The starting design was a nanobody (VHH) of 119 residues, modelled against an HTH arsR-type domain-containing protein from unclassified Candidatus Saccharibacteria. All structures and binding effects described here are computed predictions, however plausible, and none was measured. Numbering is sequential along each chain and follows no antibody scheme.

Target sequence, possibly one domain of the protein: MMNVRQVEKIVKGFANRRRIQILMIIENNPGITLYEIAQKAKIRFRNASEHTRKLAEAELIVKKYKAQTVEHRLTDRGRKALKFCRIIE

Starting binder: QVQLVESGGGLVQPGGSLRLSCAASGSTSSIHSMGWYRQAPGEQRESVASMFIDGNAYYADSVKGRFTISRDNAKNTVALQMNSLKPEDTAVYYCHAVSDYSGDFYQYWGQGTQVTVSS

Computed backbone of the complex, before any changes:
Amino acid sequence: MMNVRQVEKIVKGFANRRRIQILMIIENNPGITLYEIAQKAKIRFRNASEHTRKLAEAELIVKKYKAQTVEHRLTDRGRKALKFCRIIE
Amino acid sequence: QVQLVESGGGLVQPGGSLRLSCAASGSTSSIHSMGWYRQAPGEQRESVASMFIDGNAYYADSVKGRFTISRDNAKNTVALQMNSLKPEDTAVYYCHAVSDYSGDFYQYWGQGTQVTVSS
Repeated sequence: MMNVRQVEKIVKGFANRRRIQILMIIENNPGITLYEIAQKAKIRFRNASEHTRKLAEAELIVKKYKAQTVEHRLTDRGRKALKFCRIIE
Repeated sequence: QVQLVESGGGLVQPGGSLRLSCAASGSTSSIHSMGWYRQAPGEQRESVASMFIDGNAYYADSVKGRFTISRDNAKNTVALQMNSLKPEDTAVYYCHAVSDYSGDFYQYWGQGTQVTVSS
């Protein structure tokens, strides 16, 4: 039986135009920094920080914290979320 | 511009504790991380710990489990609790901040505070 609460959490994590864009950016640039995400998505740094926080909470990305920066990679779930998006567009 | 002022350094015995504090002033709304670097005589400056705006922290391997970084966002301060201090922790500790203002990335440094761990 499907865990609907878990599915809701995952879907809400990427049900946003900007967060789908950011997932695609990370897919194409594994290890990308938050600054680079903000530049490529053409959004402010704080907005990128909020979106990536929500993506991480939904387990769609993982963050690796470095001394001065945070590196971002997709999880398996994040890759599946993008595959779903491509199937239904 | 951001100015950083450190405090809390001093002399302590091995196994002792110290708490460093750093206050940021000026254009602080754009700060996305604050943290600490240290430099021992004749060595390169190295990262110790950083606190990011999402509440997560980075720690150098040499201090994990002994040092804890924390942040008071209301006061734009960051603190470093240093426990189980060793002689090799002796260094000048510098507060460091990173900001993003209008898409420009800036780094700021404090003047440093001496930590000495000695018998």

The binder sat across a group of helices and two strands joined by a loop. Its CDR2 covered the target's Lys63 to Val70, mainly through Ser50, Phe52, Asp54, Asn56 and Tyr58, while Tyr37, His96 and Gln107 met the target's Gln68 in the loop. CDR1, CDR3 and Ile53 reached the target's helical residues Tyr35, Phe45, Arg46 and Ser49.

## Variant 1: His96Leu + Asp100Glu

Carrying His96Leu + Asp100Glu, the binder was predicted to attach more firmly. Both CDR3 positions kept their partners, with Leu96 packing against the target's Gln68 and Glu100 against its Phe45. Leucine is less polar than histidine and glutamate reaches further than aspartate, so either may have improved the fit, but their effects could not be separated. Both were carried forward.

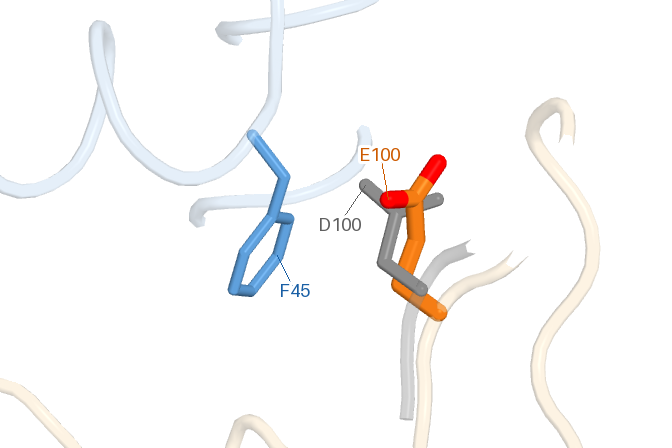
Asp100Glu beside the target's Phe45, with the old side chain in gray, the new in orange and target residues in blue. The close-ups each come from a single predicted structure, whose polar contacts are dashed; the description keeps to bonds found in a majority of the models.

## Variant 2: Ala57Thr

When Ala57Thr was made, predicted binding went down. This CDR2 position only grazed the target's Tyr65 with either side chain, although the binder's Ile53 lost its packing against the target's Ser49. The branched threonine may have disturbed CDR2, but the contacts offered no clear cause. Alanine stayed.

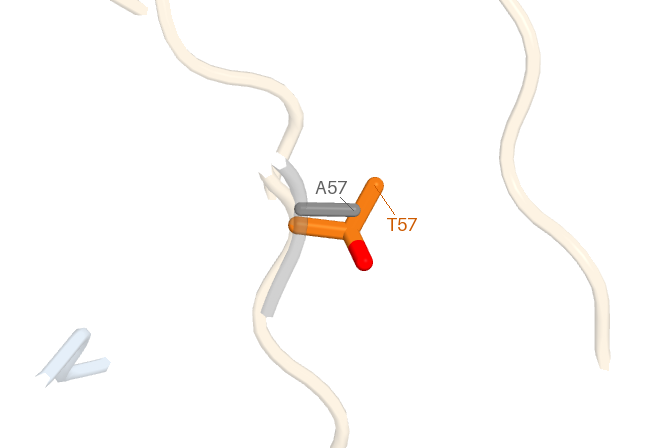
Ala57Thr, with no target residue near enough to be drawn.

## Variant 3: Asn56Gly

Checked computationally, Asn56Gly looked like an upgrade and was kept. In CDR2, asparagine had packed against and hydrogen-bonded to the target's Tyr65, which glycine hardly reached. The Ile53 contact was lost here too, but the binder's His32 gained a hydrogen bond to the backbone of the target's Gln68, and Val98 packed against that residue. Glycine's backbone freedom may have let the binder settle better around the target loop.

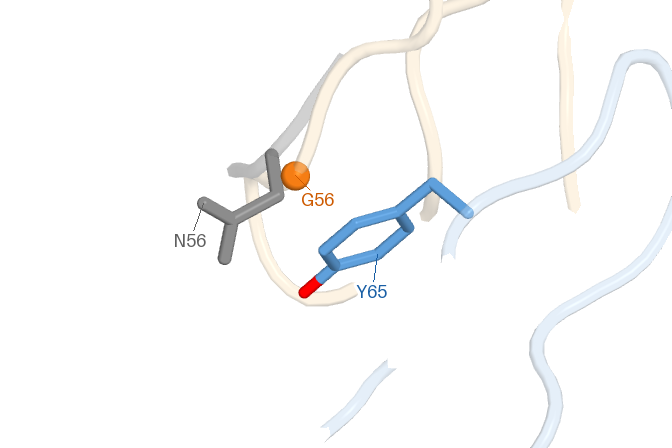
Asn56Gly beside the target's Tyr65.

## Variant 4: Gln107Ser

Gln107Ser, in CDR3, had an essentially neutral influence on predicted binding. Glutamine had hydrogen-bonded to the target's Gln68, whereas the shorter serine made no lasting contact. The bond apparently added little, perhaps because water could replace it. The edit was not adopted.

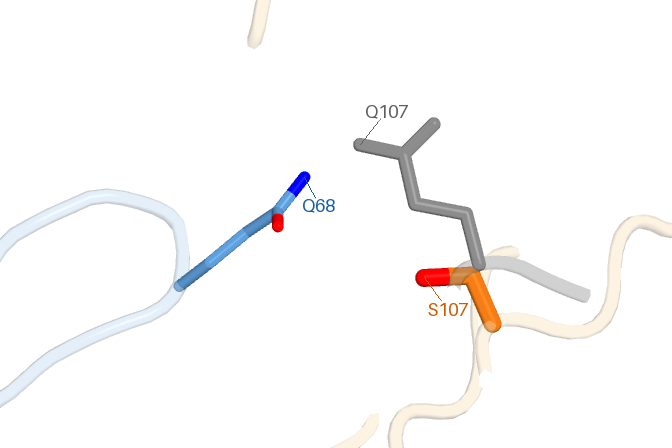
Gln107Ser beside the target's Gln68.

## Variant 5: Ser50Thr

With Ser50Thr, the binder was expected to attach far less firmly, and serine was retained. This CDR2 serine had hydrogen-bonded to the backbone of the target's Ala67, but the variant could not be placed reliably on the target. Since threonine keeps the hydroxyl, its extra methyl group probably lacked room or turned that hydroxyl away.

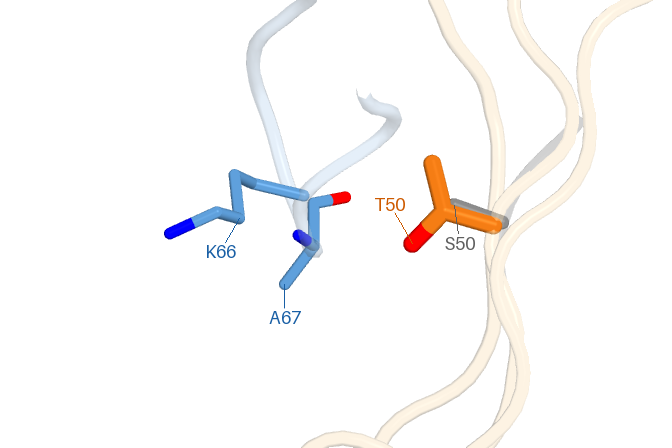
Ser50Thr laid onto the earlier design's pose, with the target's Lys66 and Ala67.

## Variant 6: Ser29Ile

Making Ser29Ile sent predicted binding sharply down, and the edit was dropped. The backbone of this CDR1 serine had initially hydrogen-bonded to the target's Arg46, but by now the two scarcely met. No dependable pose emerged with isoleucine. So faint a contact did not explain the loss, which may instead have reflected a change in the shape of CDR1.

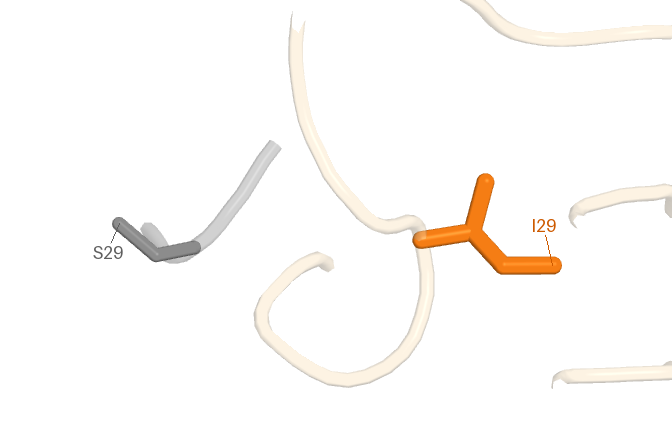
Ser29Ile laid onto the earlier design's pose, with no target residue within drawing range.

## Variant 7: Gly103Leu

In the calculations, Gly103Leu came out about even with the best design so far. The hydrogen bond from this CDR3 position to the target's Tyr35 survived, as it used the binder's backbone. The leucine side chain gained no firm partner, and the binder's His32 and Val98 lost their hydrogen bond and packing, respectively, with the target's Gln68. Glycine was kept.

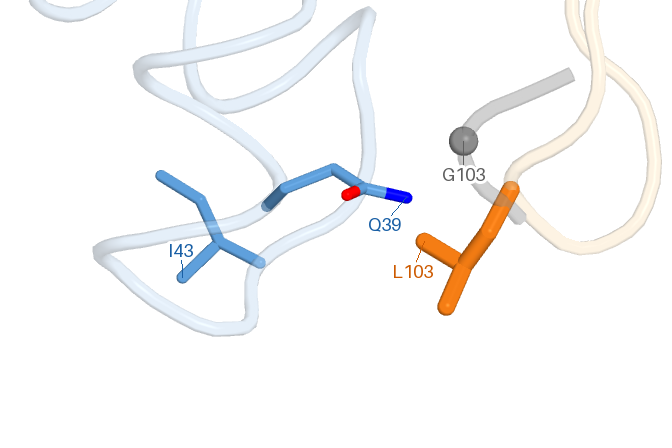
Gly103Leu, with the old binder laid onto the new pose and the target's Gln39 and Ile43 drawn.

## Variant 8: His32Tyr

His32Tyr, within CDR1, was predicted to favor binding and joined the design. Histidine had packed against the target's Phe45 and hydrogen-bonded to the backbone of its Gln68. Tyrosine lacked that bond in this model but packed against both Phe45 and the target's Leu34, suggesting that a larger aromatic ring covered this hydrophobic patch better.

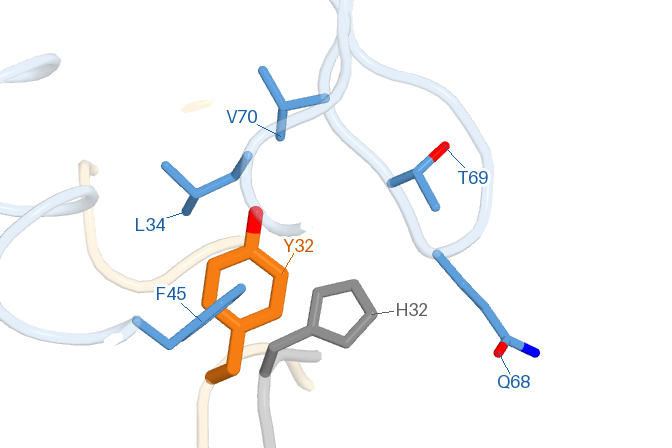
His32Tyr among the target's Leu34, Phe45, Gln68, Thr69 and Val70.

## Variant 9: Tyr58Glu

Bearing Tyr58Glu, the binder was predicted to hold far more weakly. The CDR2 tyrosine had lain against the target's Tyr65, Lys66 and Ala67, and with glutamate the binding pose became uncertain. A negative charge might seem to suit the lysine, but it apparently could not replace a broad ring spanning these residues. Tyrosine remained.

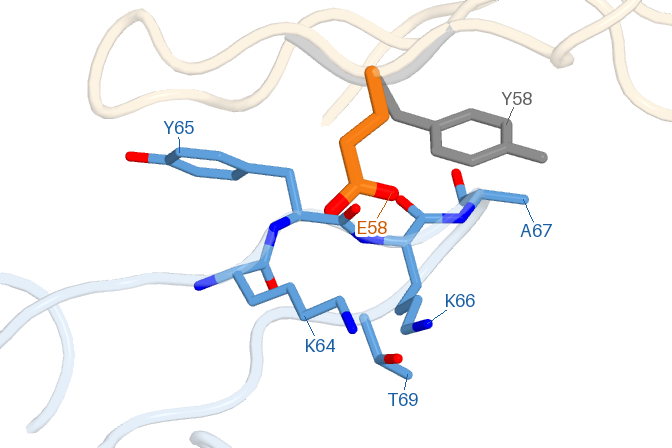
Tyr58Glu laid onto the earlier design's pose, with the target's Lys64 to Ala67 and Thr69.

## Variant 10: Tyr32Thr + Gly56Ser

When Tyr32Thr + Gly56Ser was introduced, computed binding fell steeply, and no trustworthy pose was found. The pair removed the CDR1 ring that covered the target's Leu34 and Phe45 and restored a side chain in CDR2 near its Tyr65. Lost packing, reduced backbone freedom or both could have been responsible. Neither edit was kept.

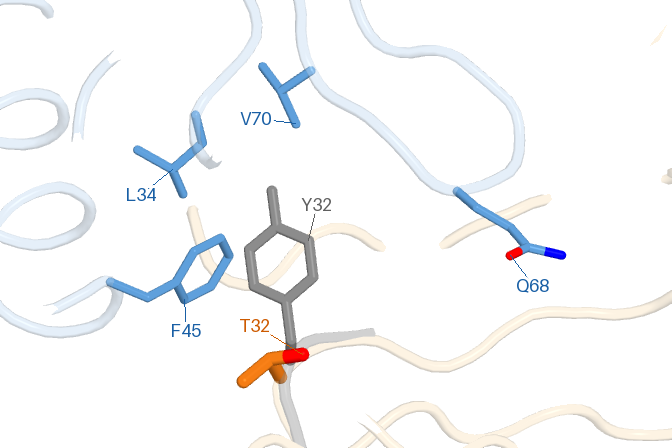
Tyr32Thr laid onto the earlier design's pose, with the target's Leu34, Phe45, Gln68 and Val70.

## Variant 11: Gly103Thr

On modelling, Gly103Thr looked like a downgrade and was set aside. The CDR3 glycine by then only brushed the target's Tyr35, and threonine added just a similarly faint contact with its Gln39. These contacts did not explain the decline. As the larger leucine had been tolerated, branching next to the backbone was a likelier cause than size.

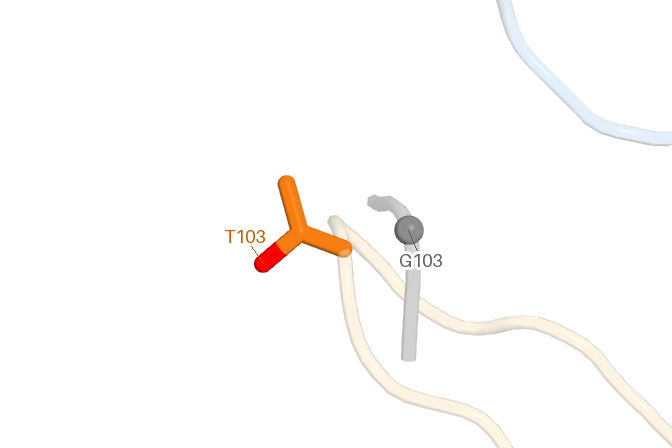
Gly103Thr, with the old binder laid onto the new pose and no target residue close enough to show.

## Variant 12: Ser29Tyr + Tyr58Val

Ser29Tyr + Tyr58Val, in CDR1 and CDR2, strongly disfavored binding in the prediction and was discarded. The variant had no reliable pose. It added bulk where serine had grazed the target's Arg46 and removed the ring lying along its Tyr65, Lys66 and Ala67. Single edits at both positions had already fared badly, so either change might have sufficed.

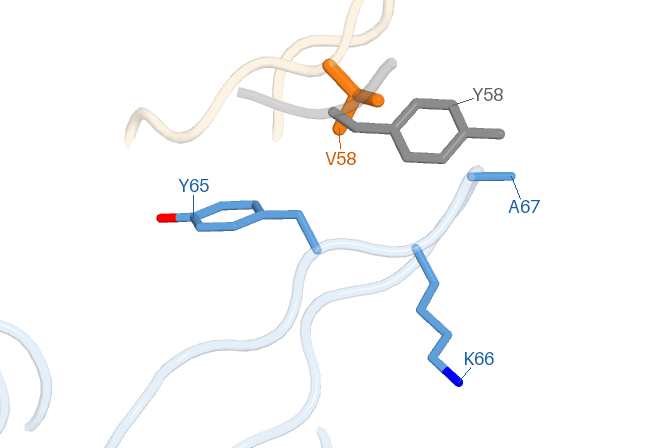
Tyr58Val beside the target's Tyr65, Lys66 and Ala67.

## Variant 13: Phe52Ile

Carrying Phe52Ile, the binder was expected to attach much less firmly. The CDR2 phenylalanine had packed against the target's Tyr65, Gln68, Thr69 and Val70, and without it the model could not settle on a pose. Isoleucine is also hydrophobic, so the size and flat shape of the ring seemed to matter. Phenylalanine was retained.

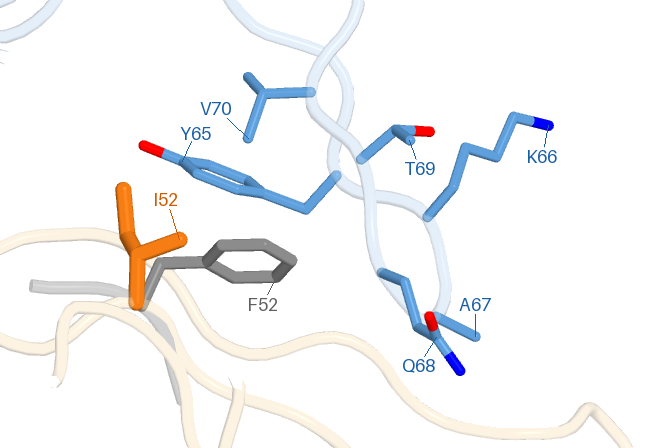
Phe52Ile laid onto the earlier design's pose, with the target's Tyr65 to Val70.

## Variant 14: Ser33Leu

Once Ser33Leu was made, predicted binding went up. The CDR1 serine had made no consistent contact, whereas leucine packed against the target's Gln68. Although glutamine ends in a polar amide, its methylene groups offer nonpolar surface, and leucine plausibly filled a gap beside them. The edit was carried forward.

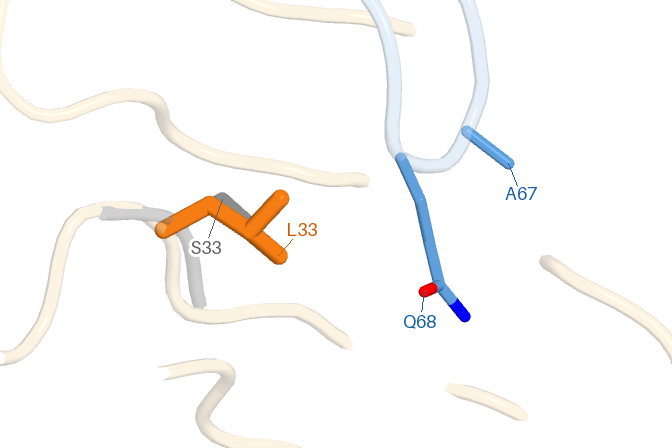
Ser33Leu beside the target's Ala67 and Gln68.

## Variant 15: Asp54Phe

Assessed by computation, Asp54Phe appeared to be a step down. The CDR2 aspartate had formed a salt bridge with the target's Lys63 and had both hydrogen-bonded to and packed against its Tyr65. Phenylalanine exchanged all of this for packing against the target's Ser49, apparently poor compensation for well-matched polar partners. Aspartate stayed.

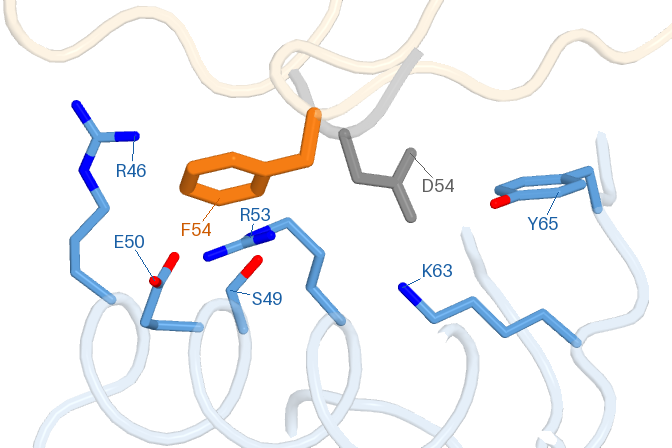
Asp54Phe among the target's Arg46, Ser49, Glu50, Arg53, Lys63 and Tyr65.

## Variant 16: Tyr32Met + Leu33Gln

Tyr32Met + Leu33Gln, both in CDR1, weighed heavily against predicted binding and was not adopted. In the best design so far, Tyr32 packed against the target's Phe45 and now hydrogen-bonded to the backbone of its Gln68, and methionine kept only the packing. Gln33 still packed against Gln68 and added a hydrogen bond to the backbone of the target's Ala67. That new bond did not offset the cost, which may have come from losing the ring, burying a polar amide or both.

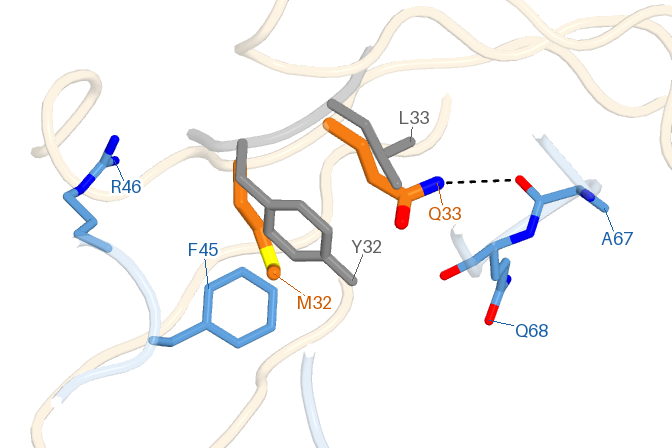
Tyr32Met + Leu33Gln with the target's Phe45, Arg46, Ala67 and Gln68.

## Variant 17: Ser50Glu + Phe52Ser

With Ser50Glu + Phe52Ser, the binder was predicted to attach far more weakly, and its position on the target was unresolved. One CDR2 edit put a long, charged side chain where serine had bonded to the backbone of the target's Ala67. The other removed the ring packed against its Tyr65, Gln68, Thr69 and Val70. Gentler edits at each site had already been costly, so neither could be singled out, and both were dropped.

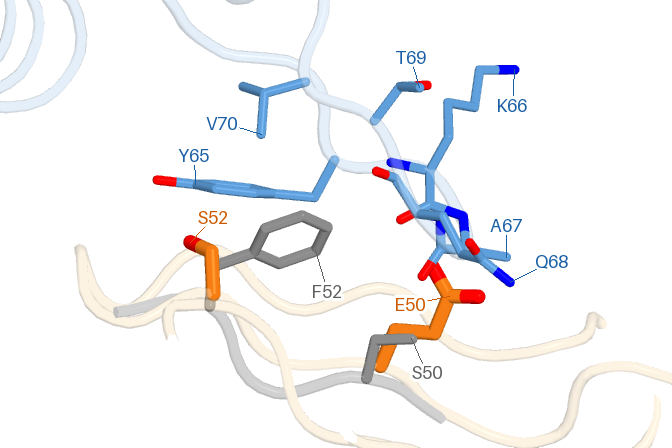
Ser50Glu + Phe52Ser laid onto the earlier design's pose, with the target's Tyr65 to Val70.

## Variant 18: Phe52Arg

Making Phe52Arg lowered predicted binding greatly and left no credible pose. Arginine has length and a flat tip, but it is flexible and would bring positive charge between the target's Tyr65 and Val70, near its Lys63 and Lys66. Together with the isoleucine result, this suggested a need for a large, uncharged ring, and phenylalanine again remained.

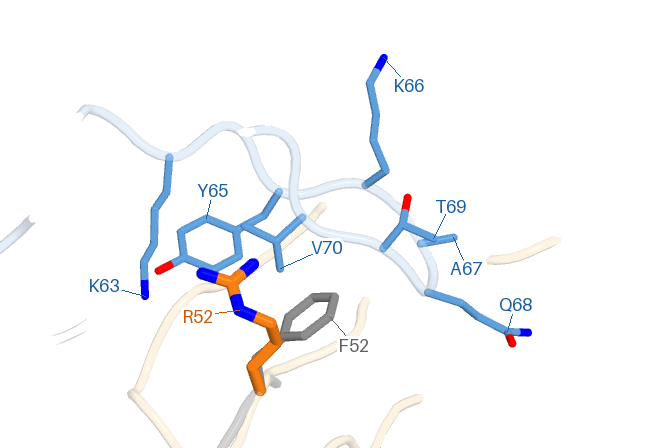
Phe52Arg laid onto the earlier design's pose, with the target's Lys63 and Tyr65 to Val70.

## Variant 19: Ile31Asp + Phe105Met

In the model, Ile31Asp + Phe105Met looked like a downgrade and was not kept. Ile31 in CDR1 had just reached the target's Arg46, and aspartate made no stable contact despite its complementary charge. Phe105 in CDR3 had packed against the target's Tyr35 and Phe45, whereas methionine kept only Phe45. The lost aromatic packing was a plausible cause, though the edits were not tested apart.

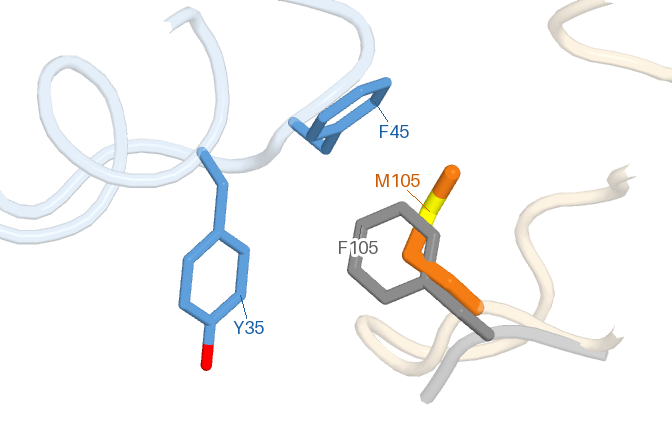
Phe105Met beside the target's Tyr35 and Phe45.

## The final design

The best design overall was variant 14, which carried His32Tyr + Ser33Leu + Asn56Gly + His96Leu + Asp100Glu. It was predicted to bind far better than the starting design, and its interface was modelled with confidence.

Final binder: QVQLVESGGGLVQPGGSLRLSCAASGSTSSIYLMGWYRQAPGEQRESVASMFIDGGAYYADSVKGRFTISRDNAKNTVALQMNSLKPEDTAVYYCLAVSEYSGDFYQYWGQGTQVTVSS

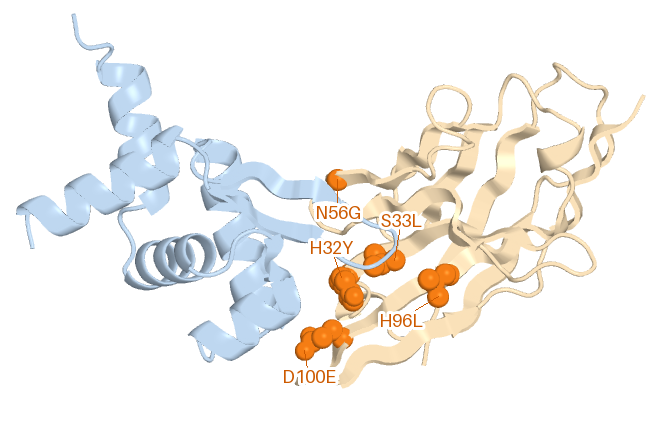
The whole final complex, with the target in pale blue, the binder in pale orange and the side chains that differ from the start as orange spheres.

## What the target wants from a binder

The predictions favored a close fit around the target's Lys63 to Val70. On the binder, this meant aromatic rings at 52 and 58, a small serine at 50 to meet the backbone of the target's Ala67, and aspartate at 54 to pair with its Lys63 and Tyr65. Glycine was preferred to asparagine at 56. The target's Gln68 was enclosed by the binder's Leu33 and Leu96, with hydrogen bonds from Tyr32, Tyr37 and the apparently dispensable Gln107. On the helical side, the binder's Tyr32, Glu100 and Phe105 covered the target's Phe45, and Phe105 also reached its Tyr35. Support for Leu96, Glu100 and Phe105 came only from paired edits.

The predictions argued against replacing the binder's interface rings with aliphatic or charged side chains, enlarging Ser50 or trading away the salt bridge at 54. They also disfavored isoleucine at 29 and threonine at 57 or 103, all branched next to the backbone at positions that scarcely met the target. Overall, they favored well-fitted packing more consistently than additional hydrogen bonds.